# A nanobody against a bacterial pseudouridine synthase

The target is a bacterial pseudouridine synthase, an enzyme that converts uridine in RNA to pseudouridine. The site of interest consists mainly of strands and loops, with a mix of charged and nonpolar side chains.

Target sequence: MEVIYEDNHIIAINKACGDVVQGDKTGDETVLDKVKHYLKVKYNKPGNVYLGLPHRLDRPTSGILILAKTSKVLPRLNKLFQTKDGMRKVYWAVVDKRPPKYTETLEHYLRKDEEKNRSYAYTEPKPGSKFASLTYRHVASIDRYHLLEVEIHTGRHHQIRVQLRQLKMHIKGDLKYGAPRSNKNKGIHLHARKVELMHPVRKEPLTIVADPPKDPVWDEFMKLFKAGKFSPVEV

Starting nanobody: QLQLVESGGGLVQAGGSLRLSCTASGSFNSMGWFRQGPGKEREFVAVITVSSGKTYYVDSVKGRFTISRDNAKNTLYLQMNSLKSEDTAVYYCAATNGRSIFRADYWGKGTRVTVSS

Here is the predicted structure of the unmutated complex.
Amino acid sequence: MEVIYEDNHIIAINKACGDVVQGDKTGDETVLDKVKHYLKVKYNKPGNVYLGLPHRLDRPTSGILILAKTSKVLPRLNKLFQTKDGMRKVYWAVVDKRPPKYTETLEHYLRKDEEKNRSYAYTEPKPGSKFASLTYRHVASIDRYHLLEVEIHTGRHHQIRVQLRQLKMHIKGDLKYGAPRSNKNKGIHLHARKVELMHPVRKEPLTIVADPPKDPVWDEFMKLFKAGKFSPVEV
Amino acid sequence: QLQLVESGGGLVQAGGSLRLSCTASGSFNSMGWFRQGPGKEREFVAVITVSSGKTYYVDSVKGRFTISRDNAKNTLYLQMNSLKSEDTAVYYCAATNGRSIFRADYWGKGTRVTVSS
């Protein structure tokens, strides 16, 4: 388990693809269980360890997961993640189609189908739908794969995956939303790359960055990034 | 219609100072500076809220950089003191009419700052 930031109030980890954030019917060890154990051992805590979960990542998604170490801090983080007032969240997404524009804000109304565990996007409001907004920017290409920097303005179920699908930009490995093949690790090439937030206690800016998983596709894009070869773009 | 134009970048030795300016053609809720160093992502540096004048800084520049604004001239400043080689970057003026101080809807073209050791 990779811890990328910790202080007295919050802890952030780099979630791996396939890790389940919160318990399901299988009873498999979750990210919450792992982080609680880490804190219990590190601080020699004799009892149960508190850990609040203000947001989630999809199981196949990698990257930054931020957790509250105290019950006092959890409501403050909940508000930040719900409103984005005092927060900026950026993902990296590898898609199989060149975007039609260099940058674009996508707005849809998303409705979750609980039975199928999937979301559908509409251009107009539908009963049970919620507004969703993101801005993407095309930063690099390698062969037929294109790296997008994606800033989300809302946090809806499968939001990035379903909104990019509307432009037929399928995230690599994401069979549910139109990719032709899965990845061997059952993950998708969607990574929660950076969070800038107003710290919920110190009331000062905090930046958290997570590197993508090591694999041939991410590694090639990381080479371009480190060489300064991402396209210069507005965010 | 809304434009941000930076100036004041240049070459400076470590320990030196520079002052960046950004002239805006419109009104915003907040204005700030971001920077992008070689082989790095664009990162938040500092922001000022226009109505209250409240300022926020990334930890790495606290005590060295000062953001300010001249309301009459609609001009944003970044005074950069005690410059270090890691401050080498293209500095971007940014602004938003949104509620988050980290939101940047409008961007300047940037001005280059190079700090030599």
């Amino acid at each position: 388990m990779e811890v990328i930031y910790e202080d007295n109030h919050i802890i952030a980890i780099n979630k791996a693809c396939g890790d389940v954030v919160q318990g399901d019917k299988t009873g498999d060890e979750t990210v919450l269980d792992k982080v609680k154990h880490y804190l219990k051992v590190k601080y020699n805590k004799p009892g149960n360890v508190y850990l609040g979960l203000p947001h989630r990542l999809d199981r196949p998604t990698s990257g930054i997961l931020i957790l509250a170490k105290t019950s006092k801090v959890l409501p403050r983080l909940n508000k930040l993640f719900q409103t984005k007032d005092g927060m900026r969240k950026v993902y990296w997404a590898v898609v199989d189609k060149r975007p039609p524009k260099y940058t674009e804000t996508l707005e849809h109304y998303l409705r979750k189908d609980e039975e199928k565990n999937r979301s559908y996007a509409y251009t107009e409001p539908k009963p049970g739908s919620k507004f969703a907004s993101l801005t993407y920017r095309h930063v690099a290409s390698i062969d037929r794969y294109h790296l997008l920097e994606v800033e989300i303005h809302t946090g809806r179920h499968h939001q990035i995956r379903v909104q990019l699908r509307q432009l037929k930009m399928h995230i690599k490995g994401d069979l549910k939303y139109g990719a032709p093949r899965s990845n061997k690790n059952k993950g998708i090439h969607l990574h929660a790359r950076k969070v800038e937030l107003m710290h919920p206690v110190r009331k000062e800016p905090l930046t958290i960055v997570a590197d993508p998983p090591k694999d041939p596709v991410w590694d090639e894009f990381m080479k371009l990034f480190k060489a300064g070869k991402f396209s210069p773009v507005e965010v | 219609q809304l434009q941000l134009v930076e100036s004041g970048g240049g070459l400076v030795q470590a320990g030196g100072s520079l002052r960046l300016s950004c002239t805006a053609s419109g009104s915003f809720n907040s204005m700030g500076w971001f920077r992008q160093g070689p082989g790095k992502e664009r990162e938040f540096v500092a922001v000022i809220t226009v109505s209250s004048g409240k300022t926020y800084y990334v930890d790495s520049v606290k005590g060295r950089f000062t953001i300010s604004r001249d309301n009459a001239k609609n001009t944003l400043y970044l005074q950069m003191n005690s410059l270090k080689s890691e401050d080498t970057a293209v500095y971007y003026c940014a602004a938003t009419n949104g509620r988050s101080i980290f939101r940047a809807d409008y961007w300047g073209k940037g001005t280059r700052v190079t700090v030599s050791s």

All structures and binding effects here are computed, so they are plausible estimates rather than measurements. Each design is made from the template, meaning the best design so far, and compared with it. Residues are numbered sequentially along each chain, not by an antibody scheme.

## The binder's CDR3 loop

Can you tell me whether F to Y at position 102, in the binder's third variable loop (CDR3), affects binding?

Prediction: It seems to, and binding weakens. The mutation adds a hydroxyl to the ring, but neither version is placed reliably on the target, so the cause is unclear.

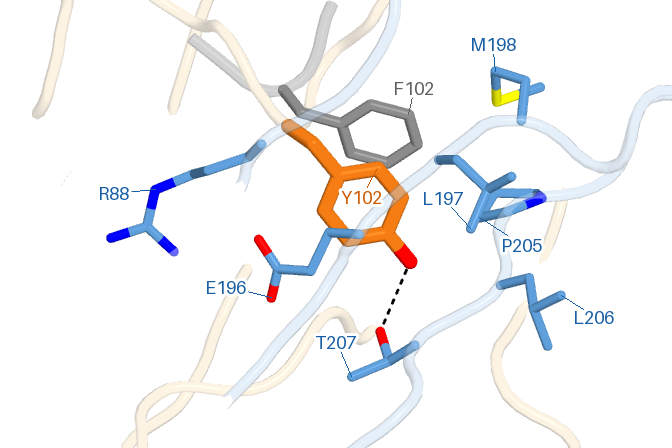
F to Y at position 102, with the old side chain in gray, the new one in orange and target residues, including R88, M198 and P205, in blue. Dashes in these pictures mark polar contacts in a single prediction; only those that persist from model to model count as bonds in the text.

Is my colleague right that F to T at position 102 gives poorer binding than the template?

Prediction: Yes, weaker binding is expected. A small polar side chain replaces the aromatic ring, though the complex remains too uncertain to identify any lost contact.

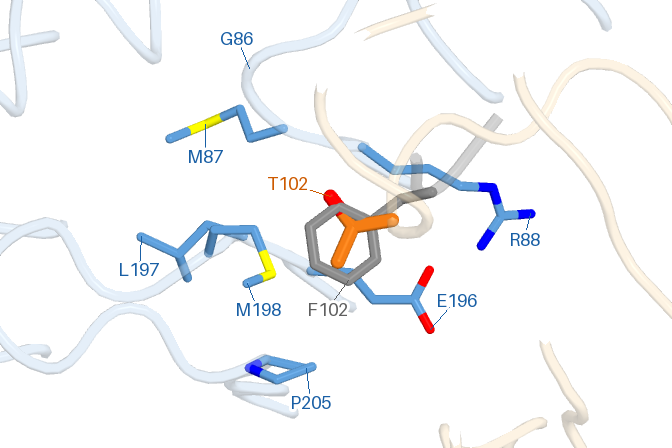
F to T at position 102, with target G86 to R88, E196 to M198 and P205.

Does F to R at position 102 weaken binding?

Prediction: Yes, modelled binding drops. The mutation puts a positive charge in a nonpolar position, again without a dependable structure to explain the result. The template keeps F102.

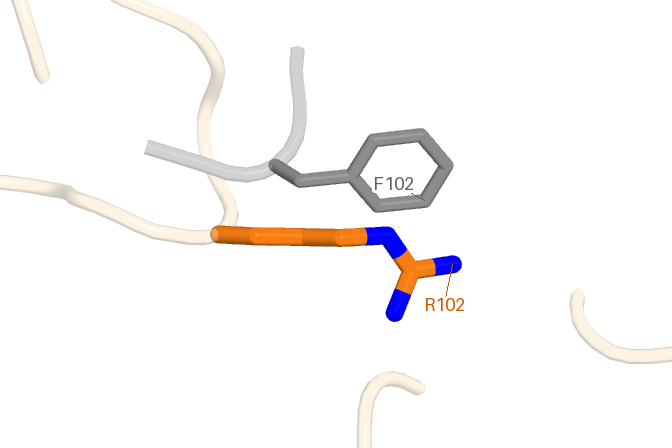
F to R at position 102, with the old binder laid onto the new pose and no target residue near enough to draw.

Does I to T at position 101 affect how the nanobody binds?

Prediction: Apparently so, as computed binding weakens. This CDR3 side chain becomes smaller and more polar, but its contacts are uncertain both before and after. I101 stays.

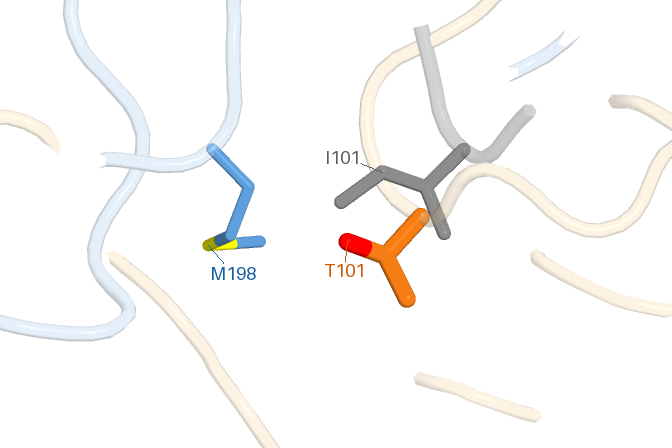
I to T at position 101, with target M198.

A colleague suspects that R to K at position 99 makes a poorer binder. Do you agree?

Prediction: No, it is predicted to bind more strongly. The nanobody now takes a credible position on the target. K99 keeps the positive charge in CDR3 and only grazes target M198, so direct contact does little to explain the gain. This design becomes the template.

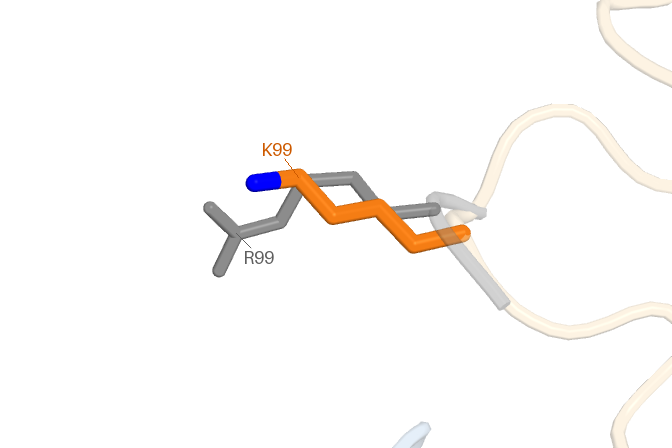
R to K at position 99, with the old binder superimposed on the new pose and no target residue within drawing range.

## The edge of CDR2 alongside CDR3

Do Y to T at position 56 and R to T at position 103 together weaken binding?

Prediction: No, modelled binding looks unaffected. At the edge of CDR2, binder Y56 rests against target E204 and P205, while T56 reaches only P205. In CDR3, R103 forms a salt bridge with target E151, hydrogen bonds to H153 and the K84 backbone, and lies against D85, M87 and R88. T103 retains just the packing with D85 and R88.

Binder E41 also gains contact with target V209. The lost interactions may matter little, or the changes may offset each other. Neither mutation is kept.

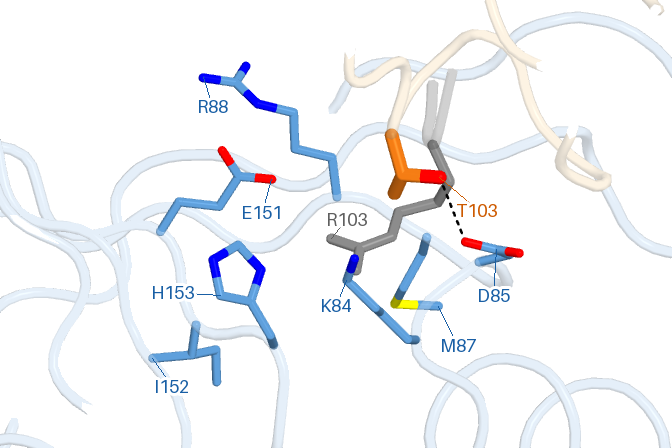
R to T at position 103, with target residues including D85, R88, E151 and H153.

Can you say whether Y to I at position 56 changes binding?

Prediction: It seems to, and binding improves. I56 keeps the contact with target P205 and trades E204 for M198, while binder E41 picks up target V209. A branched hydrocarbon plausibly suits the nonpolar M198 and P205 better than a long ring with a polar tip. I56 joins K99 in the template.

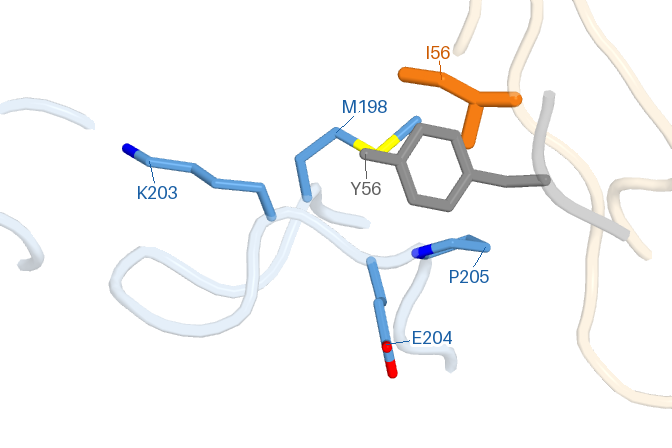
Y to I at position 56, with target M198, K203, E204 and P205.

Is it true, as my colleague thinks, that S to N at position 100 with A to M at position 104 binds more poorly than the template?

Prediction: No, stronger binding is expected. Binder S100 only brushes target D85 and G86, whereas N100 hydrogen bonds to the backbone of K84 and M87. Position 104 makes no lasting target contact in either form. Elsewhere, binder K62 gains a salt bridge with target E204, binder F102 adds packing against target G86 and R88, and binder R103 lets go of target K84 and D85.

The longer amide of N100 may anchor CDR3 to the target's backbone, but this design cannot separate the two mutations. Both enter the template.

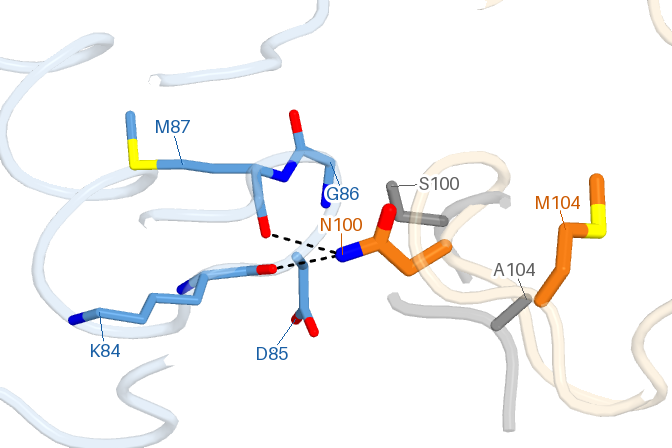
S to N at position 100 and A to M at position 104, with target K84 to M87.

Does I to V at position 101 weaken binding?

Prediction: No, computed binding is about the same. Both side chains merely skim target M198, so trimming a carbon probably removes little of use. The template retains I101.

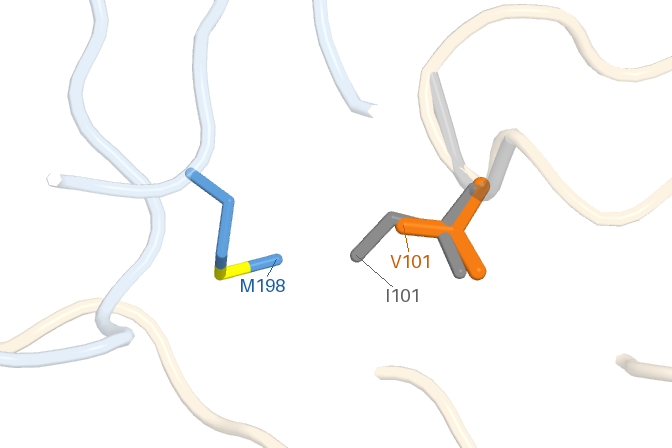
I to V at position 101, with target M198.

## Around target K84 to R88 and E196 to P205

Do F to V at position 102 and R to W at position 103 together affect binding?

Prediction: They seem to, and binding weakens greatly. In the template, F102 nestles against target G86, R88, E196, L197, M198 and P205, while R103 lies along target R88 and pairs with E151. With the first side chain shortened and the second bulky and uncharged, the binder has no reliable placement. Neither mutation can be blamed alone, and both are dropped.

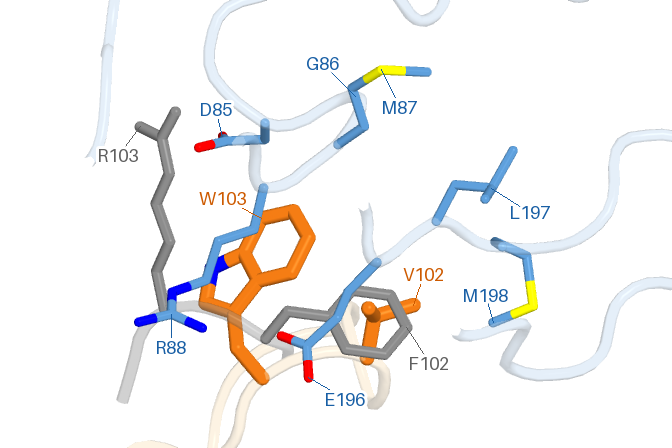
F to V at position 102 and R to W at position 103, with target D85 to R88 and E196 to M198.

My colleague expects N to D at position 100 to give poorer binding. What is your opinion?

Prediction: I agree, as modelled binding is far weaker. N100 hydrogen bonds to the backbone of target K84 and M87, but the D100 design yields no trustworthy complex. Although similar in shape, D lacks the amide's hydrogen bond donor, and its charge may be repelled by target D85. N100 stays.

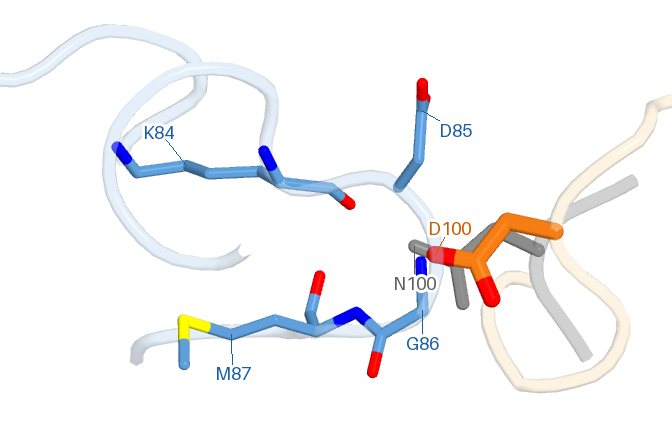
N to D at position 100, with the variant laid onto the earlier design's pose beside target K84 to M87.

Does I to Y at position 56 weaken binding?

Prediction: Yes, by a large computed margin. The restored Y56 touches target P205 but loses M198, and a new contact between binder I101 and target M198 apparently fails to compensate. This supports the idea that I56, which is retained, fits this nonpolar patch better.

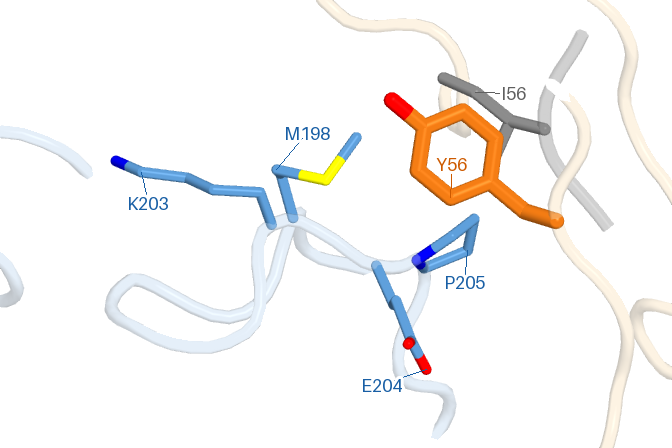
I to Y at position 56, with target M198, K203, E204 and P205.

Can you tell me whether N to Y at position 100 affects binding?

Prediction: It seems to, and binding falls sharply. Y100 leans on target D85 and gives up the hydrogen bonds to the K84 and M87 backbone. Binder R103 gains packing and a salt bridge with target D85, but these are probably a poor substitute. The template is unchanged.

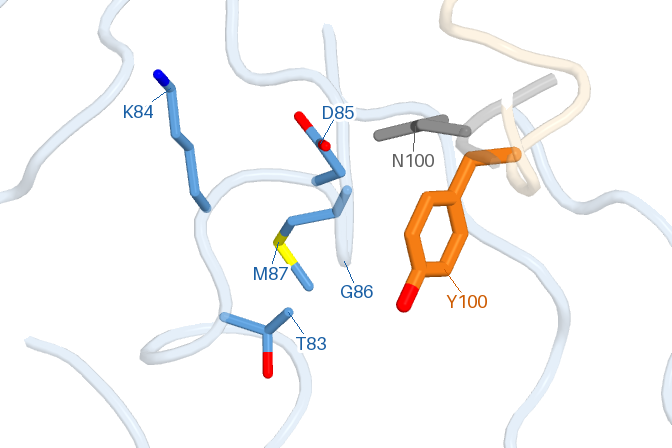
N to Y at position 100, with target T83 to M87.

Is my colleague correct that F to H at position 102 gives poorer binding than the template?

Prediction: Yes, much poorer binding is expected. F102 spans the target surface from G86 and R88 to M198 and P205, whereas the H102 design cannot be placed with confidence. A smaller, more polar ring seems ill suited to that packing, and F102 stays.

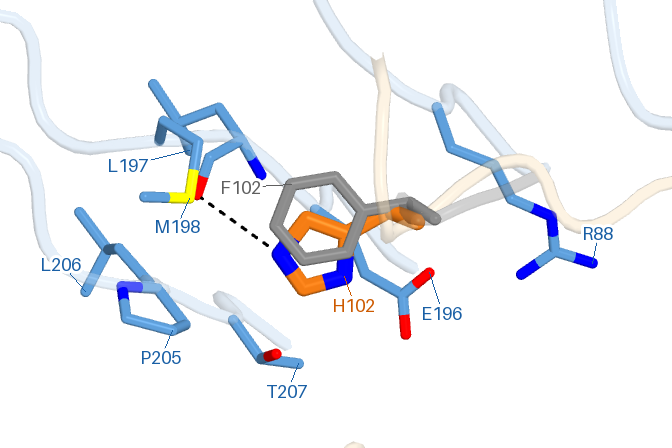
F to H at position 102, with target residues including R88, E196, M198 and P205.

Does F to I at position 102 weaken binding?

Prediction: Yes, modelled binding is far weaker. I102 still meets target E196, L197, M198 and P205, but no longer G86 or R88. Binder N100 shifts a hydrogen bond from the backbone of target M87 to that of D85, and binder I101 settles against target M198. In the framework, R42 loses its backbone hydrogen bond to target K194 and its contact with V233.

Nonpolar character alone appears insufficient without the ring's reach, and the mutation is dropped.

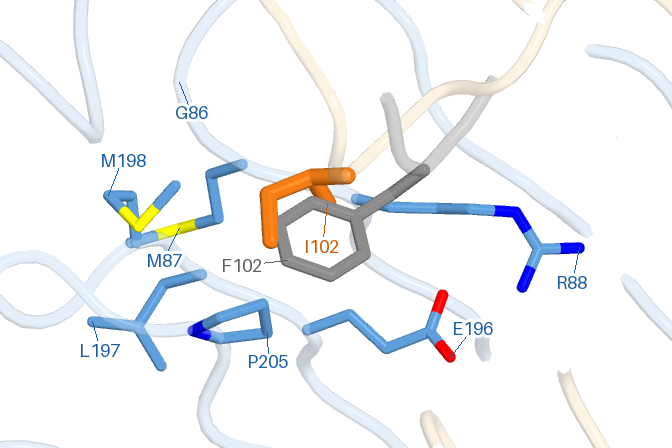
F to I at position 102, with target G86 to R88, E196 to M198 and P205.

Do N to K at position 100 and R to Y at position 103 together alter binding?

Prediction: They appear to, with a large loss. K100 only brushes target T83, K84 and D85, without the backbone hydrogen bonds of N100. Y103 hydrogen bonds to the target's M87 backbone and rests against R88 and E151, but cannot keep the salt bridge. Binder R42 also loses target V233. The other replacements of N100 suggest that K100 could account for the drop, though Y103 may contribute. Neither is kept.

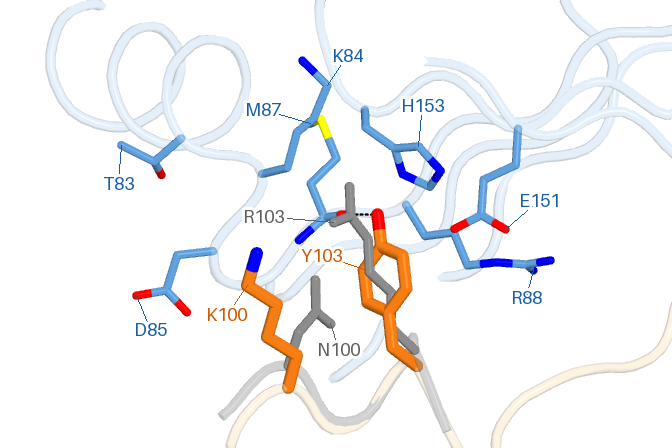
N to K at position 100 and R to Y at position 103, with target residues including K84, M87, R88 and E151.

My colleague thinks I to L at position 56 with F to W at position 102 binds more poorly than the template. Is that so?

Prediction: Yes, computed binding is weaker. L56 holds target M198 but loses P205. W102 covers much the same target surface as F102, adding M87 and a hydrogen bond to the G86 backbone while losing M198. The large ring may explain why the decline is milder than with H or I there, but the two mutations cannot be judged separately. The template stands.

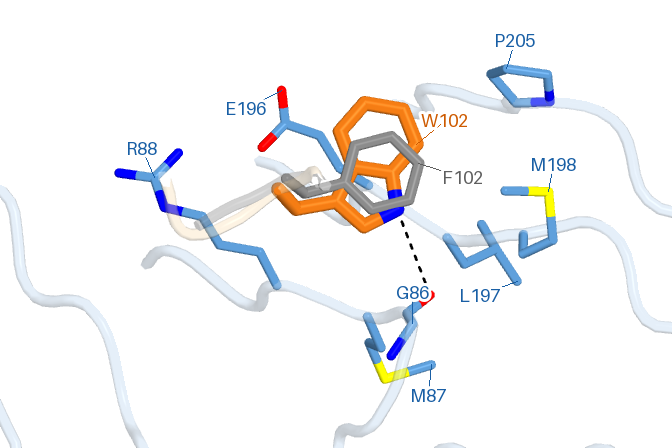
F to W at position 102, with target G86 to R88, E196 to M198 and P205.

## The whole interface

The best design carries R to K at position 99, Y to I at position 56, S to N at position 100 and A to M at position 104. It is predicted to bind far better than the start, with a confidently modelled interface.

Final sequence: QLQLVESGGGLVQAGGSLRLSCTASGSFNSMGWFRQGPGKEREFVAVITVSSGKTIYVDSVKGRFTISRDNAKNTLYLQMNSLKSEDTAVYYCAATNGKNIFRMDYWGKGTRVTVSS

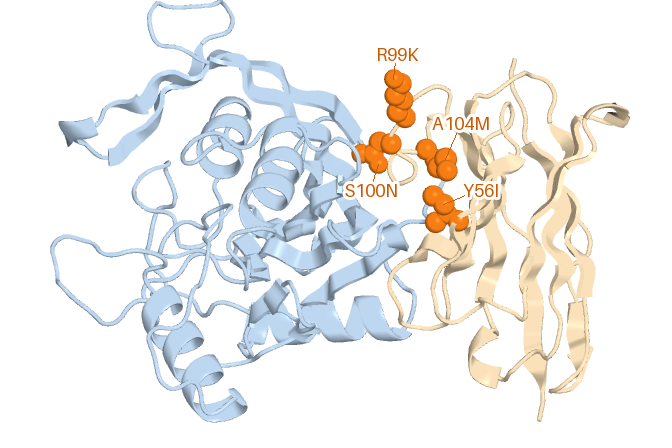
The final complex, with the target in pale blue, the binder in pale orange and side chains that differ from the start as orange spheres.

What does this target want from a binder?

The predictions favor F at binder position 102, where a nonpolar ring spans target G86, R88, E196 to M198 and P205. They favor N at position 100, a neutral amide that bonds to the backbone of target K84 and M87, and I at position 56, a branched nonpolar side chain touching both target M198 and P205. K is preferred to R at position 99 for unclear reasons, and position 101 accepts I or V. Binder R103 pairs with target E151 but is not shown to be essential, and the role of binder M104 is unresolved.

The framework adds contacts that no mutation tests. Its E41 forms salt bridges with target R193 and K194, and its K62 with target E204, while its R42, F44 and W107 rest against target V233, P205 and E234 respectively.

The predictions argue against smaller, more polar or charged side chains at position 102, acidic or bulky ones at position 100, Y at position 56 and, less certainly, T at position 101.